Designing a minibinder against small ribosomal subunit protein bS16

Target sequence: MAVRIRLRRMGAKKRPYYRLVVADSRVPRDGSYIEAIGSYDPMTEPAVIKVDVEKALLWLSRGAQPSDSARQVLEKAGVLEKYKSGTAAGSGEEGEQNGALAGAGAQDGGTN

Starting binder sequence: QSLLEGISFEELQTLFYMYFRLIQRGLDPGMWYDDQIPTVEGLEEFRNFVEEIRHEYPEADDAIRILDKLIERAKRQQ

Structure prediction before any mutation:
């Protein structure tokens, strides 16, 4: 609740980029941040998104709230989808494939 | 309550691309502070700077359209 994920402008004037950071919401917005978990460079073709997925998932599990822009970057990187499947469905990636096969052809289903 | 709710990643990307083009030109509007939460004043300054360079970037027309939508939304939330 007290932790946010935000984009922070970094880099030199000629070569800016965003760093994806975790910050305590009680700290002023121009203050320090806790940890960098990625970067977003909109200037490249295609744009570059780098996210430390393990760190991002950990902070999300701790209740970190992404800003709207950070949320979209995390979603584009596939992090939010992975987080939802890991929290809502457990091992849903493997289970969903098996469940879909079992559901579609129930007479074959023995893997469940 | 979220100003950027419903903005697609493509739209957001267009805004960030134009913002960094402005930064490279020394036209820093200041609207994208460290926390990346724009204000009405910041959005308007951003829009004005994009207009100054719009002839160079086909993305500028889209960015202006998106910024106008965000400015109206921000004013309604005040």
């Amino acid at each position: 609740m007290a932790v946010r994920i935000r984009l922070r402008r970094m880099g030199a004037k000629k070569r800016p980029y965003y760093r994806l950071v975790v910050a305590d919401s009680r700290v002023p917005r121009d203050g320090s941040y806790i940890e960098a978990i990625g970067s977003y460079d909109p200037m490249t073709e295609p744009a570059v998104i780098k996210v430390d997925v393990e760190k991002a998932l950990l902070w999300l599990s701790r209740g970190a709230q992404p800003s709207d822009s950070a949320r979209q970057v995390l979603e584009k990187a596939g992090v939010l989808e992975k987080y939802k499947s890991g929290t809502a469905a457990g091992s849903g990636e493997e289970g969903e494939q098996n469940g879909a096969l079992a559901g579609a052809g129930a007479q074959d289903g023995g893997t469940n | 309550q979220s100003l950027l709710e419903g903005i697609s990643f493509e739209e957001l990307q267009t805004l960030f691309y134009m913002y960094f083009r402005l930064i490279q030109r020394g036209l820093d509007p200041g609207m994208w502070y460290d926390d990346q939460i724009p204000t009405v004043e910041g959005l308007e300054e951003f829009r004005n700077f994009v207009e100054e360079i719009r002839h160079e970037y086909p993305e500028a027309d889209d960015a202006i359209r998106i910024l106008d939508k965000l400015i109206e939304r921000a004013k309604r939330q005040q």

All structures and outcomes here are computed predictions, with no measured affinity behind them.

The first round introduced S2V/L3F/I23H, and the variant ranked worse than the starting design. Valine could not make the hydrogen bond from Ser2 to the target's Asp68, although the backbone of Phe3 picked one up. In the binder's first helix, His23 left the target's Lys13 to hydrogen-bond with its Arg9, while the binder's Gln13 lost its bond to target Tyr40. The new bonds apparently did not repay the old ones.

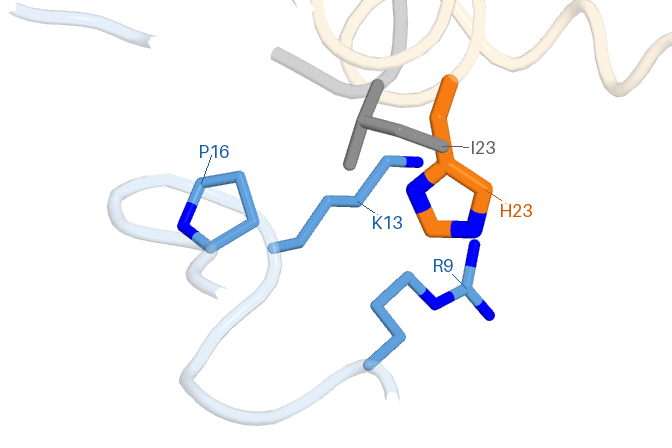
I23H beside target Arg9, Lys13 and Pro16, with the old side chain gray, the new one orange and target residues blue. Here and below, any dashes link polar atoms that lie close in one sampled model; some don't hold up in repeat predictions, and the text doesn't count them.

Round two, L12Y/Q13M/Y17H, was predicted to destabilize the complex severely. No reliable binding pose emerged, so only the old contacts could be read. Along the first helix, Leu12 had rested against the target's Ser69 and Gln72, Gln13 had hydrogen-bonded to its Tyr40 and Pro42 backbone, and Tyr17 had covered its Met43. Added bulk at 12 and lost polarity at 13 were both plausible causes.

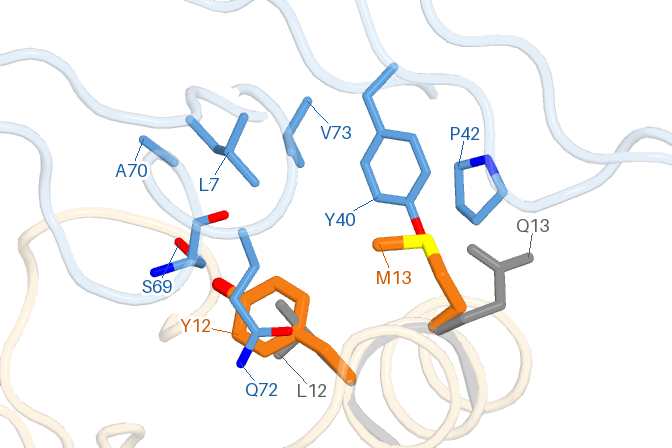
Q13M and L12Y laid onto the earlier design's pose, near target Tyr40, Pro42, Ser69 and Gln72.

With Q13N/F20N/I23V in round three, predicted affinity increased greatly, and the variant became the incumbent. Phe20 had spread across a patch including the target's Pro16, Tyr18 and Met43. Asn20 still touched those residues and added hydrogen bonds to Tyr18 and the Pro16 backbone, suggesting that the patch offered polar partners a phenyl ring could not satisfy. The shorter Asn13 kept the bond to target Tyr40, and Val23 shifted from target Lys13 to Arg9 and Pro16. The gain belonged to the set as a whole.

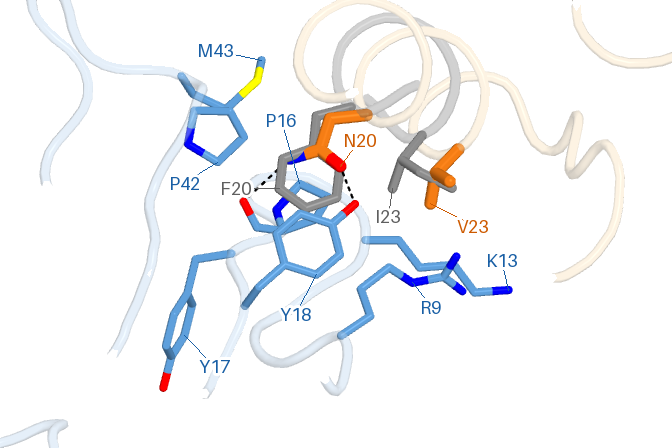
F20N and I23V among target Arg9, Lys13, Pro16, Tyr18 and Met43.

In round four, F9I/E10S/Y33K ranked far worse and could not be placed reliably on the target. Phe9 had sat among the target's Tyr40, Ile49, Val73 and Lys76, with Glu10 next door forming a salt bridge to that lysine. Tyr33, in the loop after the first helix, had lain against target Leu7 and Tyr18. Removing aromatic rings from separate, largely hydrophobic sites, along with a charge pair, probably left too little to hold the binder.

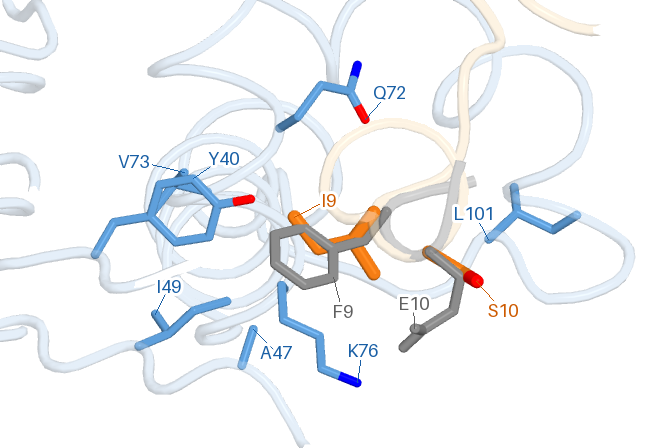
F9I and E10S beside target Tyr40, Ile49, Val73 and Lys76.

Round five made L3D/D28A/M31F, all in loops, and predicted affinity fell steeply. Asp3 gained a backbone hydrogen bond to the target's Asp68 but brought like charges together. Ala28 gave up a salt bridge to target Arg9, and Phe31 found no lasting partner. The binder's Asn20 also turned from the target's Pro16 backbone toward Arg9, and binder Tyr19 lost its bond to that arginine, so the disturbance reached into the helix.

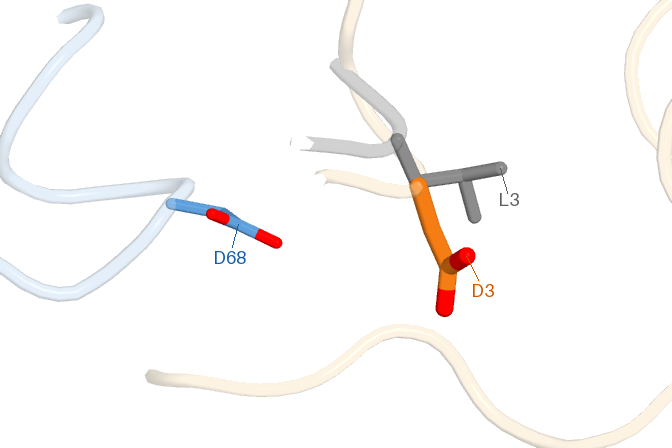
L3D next to target Asp68.

L4F/Y19A/Q24M, in round six, was predicted to stabilize the complex and was carried forward. Phe4 lay against the target's Asp68 as leucine had. Met24 traded a hydrogen bond to the target's Lys14 backbone for contact with both Lys14 and Pro16, whose aliphatic carbons plausibly suited a flexible nonpolar chain. Ala19 surrendered the tyrosine's bond to target Arg9, while the binder's Tyr33 gained one to that residue's backbone. The Tyr19 bond was evidently dispensable in this combination.

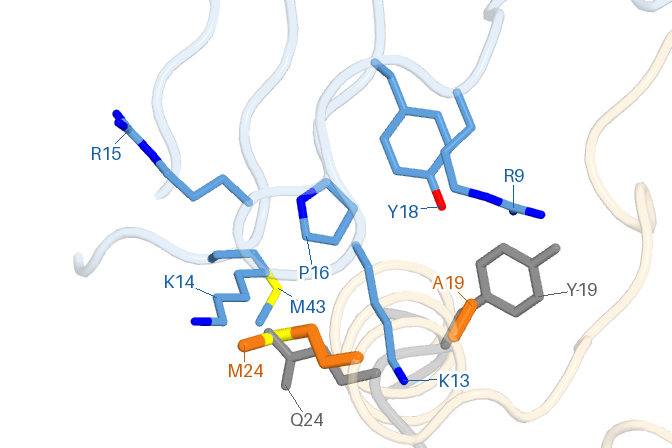
Q24M and Y19A near target Arg9, Lys14, Pro16 and Tyr18.

Round seven tested I7L/M24F/Y33H, which ranked far below the incumbent. Tyr33 had contacted the target's Leu7 and Tyr18 and made hydrogen bonds involving its Arg9 and Ser69, whereas the smaller histidine merely grazed Arg9. The rigid Phe24 kept target Lys14 but missed Pro16, and Leu7 in the binder's N-terminal loop lost the backbone bond to target Gln72. Every substitution cost something, so the blame could not be apportioned.

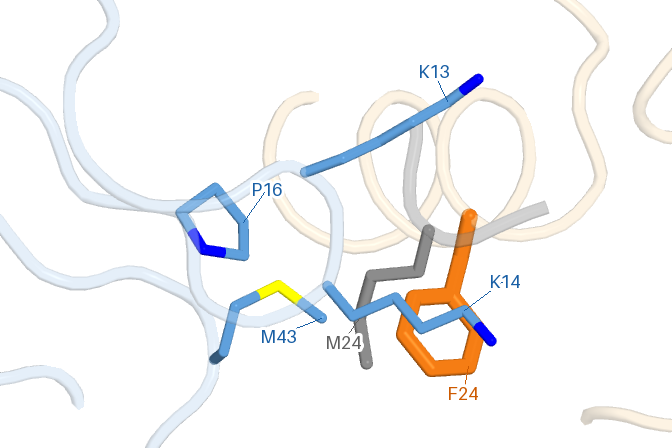
M24F beside target Lys13, Lys14, Pro16 and Met43.

A large decrease in predicted affinity followed N13Q/R21V/D34W in round eight. Trp34 made new hydrogen bonds to the target's Tyr18 and Leu7 backbone, but it abandoned the aspartate's salt bridge to target Arg29. The binder's Tyr33 lost its hold on target Leu7, as though the indole had crowded it out. Gln13 still bonded to target Tyr40, and the short Val21 scarcely reached target Met43. New hydrogen bonds were a poor guide when established contacts went with them.

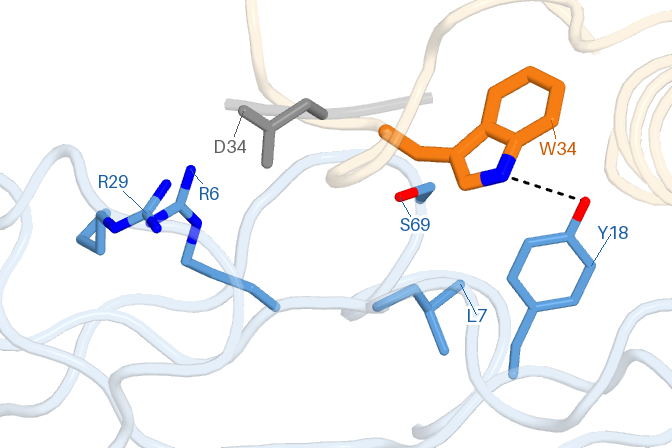
D34W among target Arg6, Leu7, Tyr18 and Arg29.

Round nine, V23W/M24E/D35E, ranked worse. Trp23 met the same target residues as valine, Arg9 and Pro16, despite its bulk. Glu24 only brushed the target's Lys13 and Lys14, with no salt bridge to replace the methionine's packing. Asp35 had paired with the target's Arg4 and Arg6, yet Glu35, with the same charge and one more methylene, held neither. That suggested the arginines required the right reach as well as the right charge.

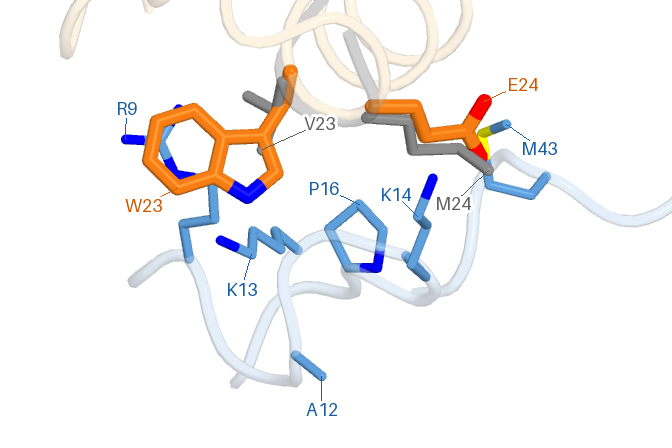
V23W and M24E near target Arg9, Lys13, Lys14 and Pro16.

The charge changes E10K/R21E/M24R in round ten were predicted to destabilize the complex markedly. Lys10 broke the salt bridge to the target's Lys76, and Arg24 lost target Pro16 while bringing a positive charge up to Lys14. Glu21 still touched target Met43. Repulsion from the target's lysines was a reasonable, though unproven, explanation.

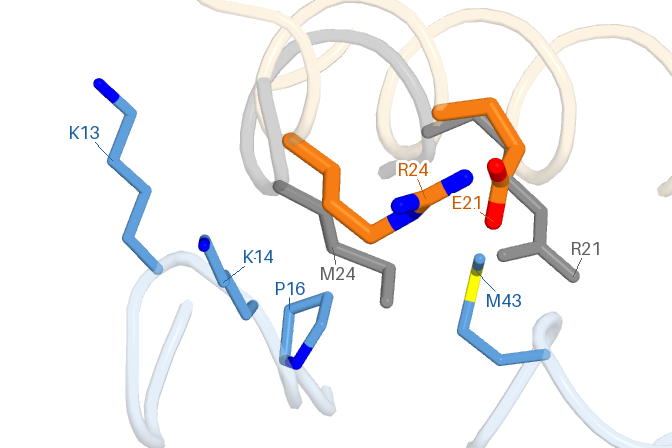
M24R and R21E beside target Lys13, Lys14, Pro16 and Met43.

Round eleven combined R21H/M24R/D34R and ranked much worse. His21 retained the target's Met43, and Arg24 this time hydrogen-bonded to its Lys14 backbone. However, Arg34 forfeited the salt bridge to target Arg29, and binder residues 20, 23 and 24 all lost interactions with target Pro16. Added positive charge again seemed ill suited to this basic surface.

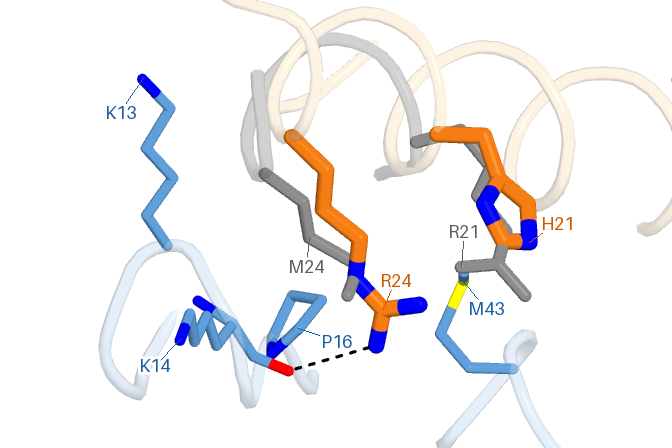
M24R and R21H near target Lys13, Lys14, Pro16 and Met43.

For I7E/L12A/Y33E, in round twelve, predicted affinity dropped sharply and the binding mode became uncertain. Ile7 and Leu12 had engaged the target's helix around Gln72, and Tyr33 had covered its Leu7 and Tyr18. Alanine offered little packing surface, and a carboxylate was a poor stand-in for a ring on a hydrophobic site. The target's positive charge evidently did not make acids welcome everywhere.

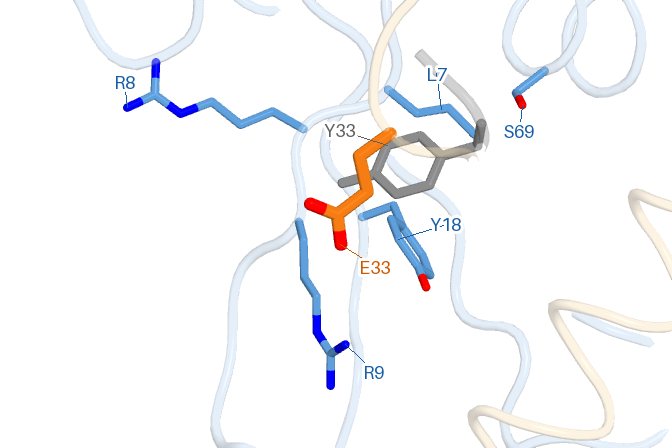
Y33E beside target Leu7, Arg9, Tyr18 and Ser69.

Round thirteen brought T14I/I37P/A74L, which ranked better and replaced the incumbent. None of these positions, in the first helix, a loop and the third helix respectively, made lasting contact with the target before or after. The only addition was between the binder's Phe4 and the target's Ser69. The contacts did not really explain the gain, though better internal packing or a stiffer loop might have contributed.

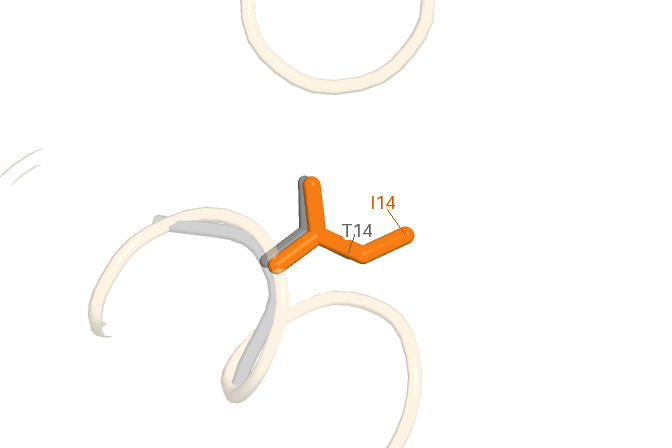
T14I, with no target residue close enough to be drawn.

In round fourteen, N20S/V23A/F49L decreased predicted affinity. Ser20 still touched the target's Pro16 and Met43 but lost the hydrogen bonds to its Tyr18 and Pro16 backbone, presumably lacking the amide's reach. Ala23 retreated to glancing contact with target Arg9 and Pro16, and position 49, in the second helix, stayed off the interface. The binder's Asp28 regained a salt bridge to target Arg9 without rescuing the variant.

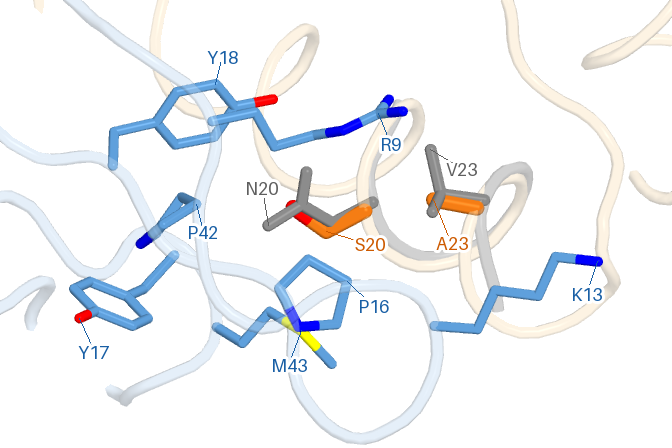
N20S and V23A among target Arg9, Pro16, Tyr18 and Met43.

F9L/N13I/F16T was predicted to be strongly destabilizing in round fifteen, and no dependable pose remained. Phe16 had occupied the middle of the site, among the target's Leu7, Tyr18, Tyr40, Pro42 and Ser69, a space threonine was unlikely to fill. Leu9 removed the ring beside target Ile49 and Val73, and the side chain of Ile13 could not hydrogen-bond to target Tyr40. Successive turns of the binding helix had been altered together.

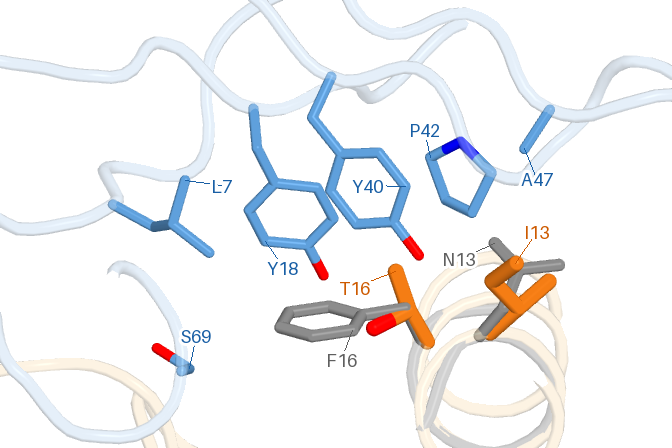
F16T and N13I laid onto the earlier design's pose, near target Leu7, Tyr18, Tyr40 and Pro42.

Round sixteen, F9I/R21K/Y33R, ranked far worse, also without a trustworthy pose. Lysine was a mild replacement for Arg21, which had leaned on the target's Met43. Suspicion fell more on losing Phe9 from the pocket beside target Tyr40 and Tyr33 from target Leu7 and Tyr18, the same pair of rings removed in round four.

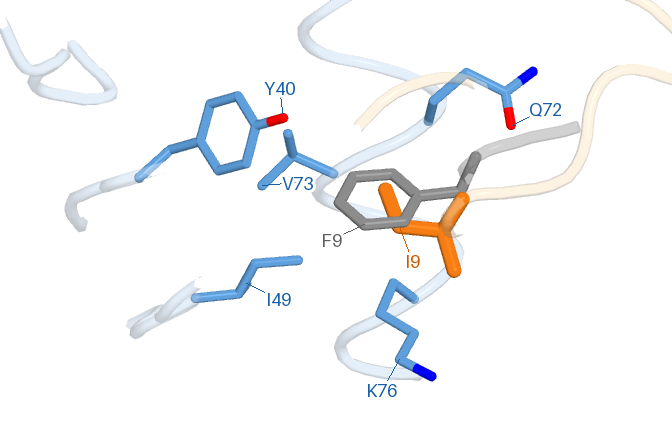
F9I among target Tyr40, Ile49, Gln72, Val73 and Lys76.

Predicted affinity decreased drastically with F16R/N20D/Y33L in round seventeen. The variant had no well-defined position on the target. Arg16 would have put a charge into the largely hydrophobic center, and Asp20 lacked the amide donor that probably served the target's Pro16 carbonyl. Leu33 kept nonpolar character but offered neither ring nor hydroxyl.

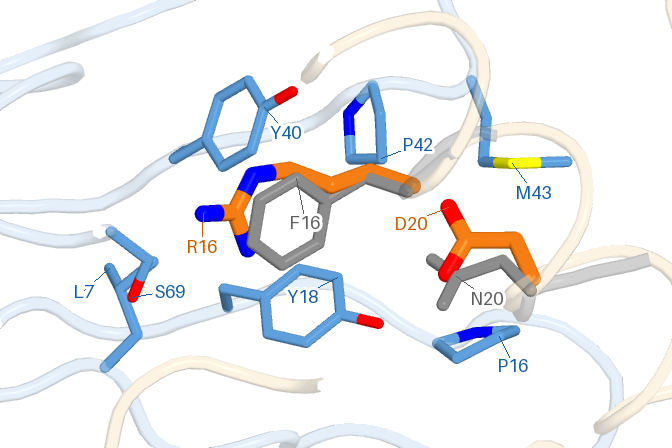
N20D and F16R laid onto the earlier design's pose, near target Leu7, Pro16, Tyr18 and Tyr40.

Round eighteen made R21I/Y33H/D35H and was predicted to destabilize the complex substantially. Ile21 maintained contact with the target's Met43, but His33 kept only target Leu7, losing Tyr18 and the backbone bond to Ser69. His35 moved to target Arg29, giving up the salt bridges to Arg4 and Arg6. The weakened grip of this loop was the likeliest cause.

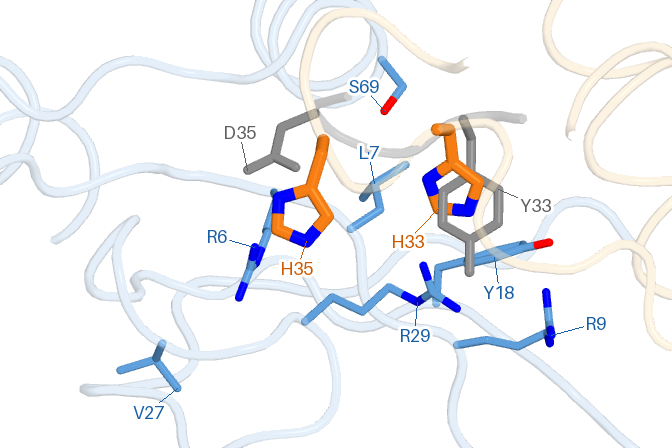
Y33H and D35H near target Arg6, Leu7, Tyr18 and Arg29.

In round nineteen, N13L/P29L/D35A ranked far worse and yielded no credible pose. Leu13 removed the amide that had bonded to the target's Tyr40, and Ala35 removed the charge paired with its Arg4 and Arg6. The binder's Pro29 had hardly met the target, but replacing it may have loosened the loop.

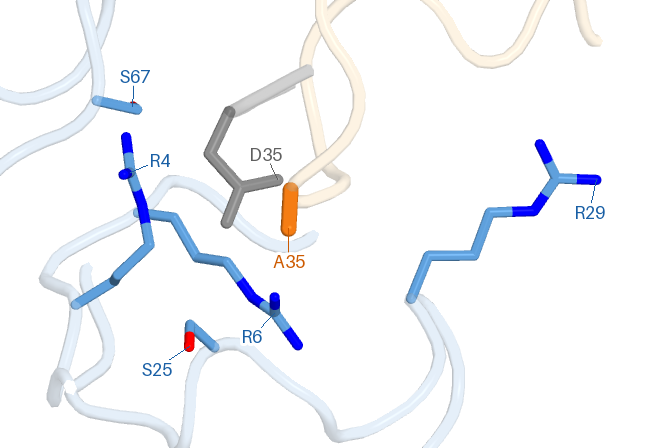
D35A beside target Arg4, Arg6, Arg29 and Ser67.

The best design overall was the incumbent from round thirteen, carrying Q13N/F20N/I23V, L4F/Y19A/Q24M and T14I/I37P/A74L. It ranked far better than the start, and its interface was predicted with confidence.

Final binder sequence: QSLFEGISFEELNILFYMANRLVMRGLDPGMWYDDQPPTVEGLEEFRNFVEEIRHEYPEADDAIRILDKLIERLKRQQ

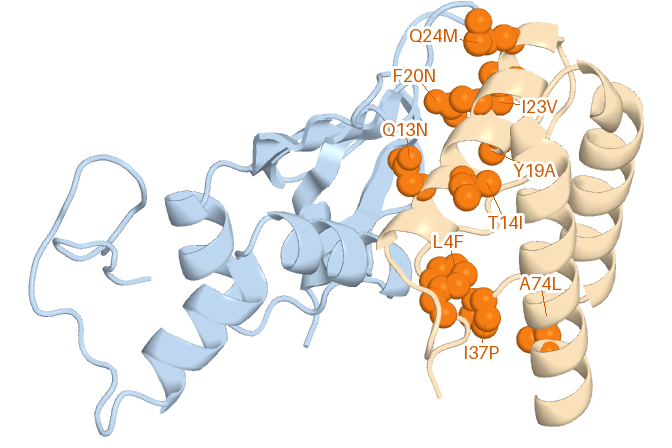
The whole final complex, with the target pale blue, the binder pale orange and side chains that differ from the start as orange spheres.

Because substitutions always came in threes, preferences at single positions remained inferences. The predictions favored aromatic anchors on the binder: Phe9 against the target's Tyr40, Ile49 and Val73, Phe16 between its Tyr18 and Tyr40, and Tyr33 over its Leu7 and Tyr18. Short amides suited binder positions 13 and 20, bonding to target Tyr40 and to target Tyr18 and the Pro16 backbone respectively. Moderate nonpolar side chains fitted the edges, with Leu12 by target Gln72, and Val23 and Met24 around target Pro16. Acids were favored where they met a specific partner: Glu10 with target Lys76, Asp34 with Arg29, and Asp35 with Arg4 and Arg6. Arg21, beside target Met43, was also worth keeping, although contacts did not explain why.

The predictions disfavored shrinking or charging the aromatic anchors, making position 13 hydrophobic, and placing positive charges against the target's lysines and arginines. They also weighed against resizing Val23 or lengthening Asp35, and against trading established contacts for a new hydrogen bond.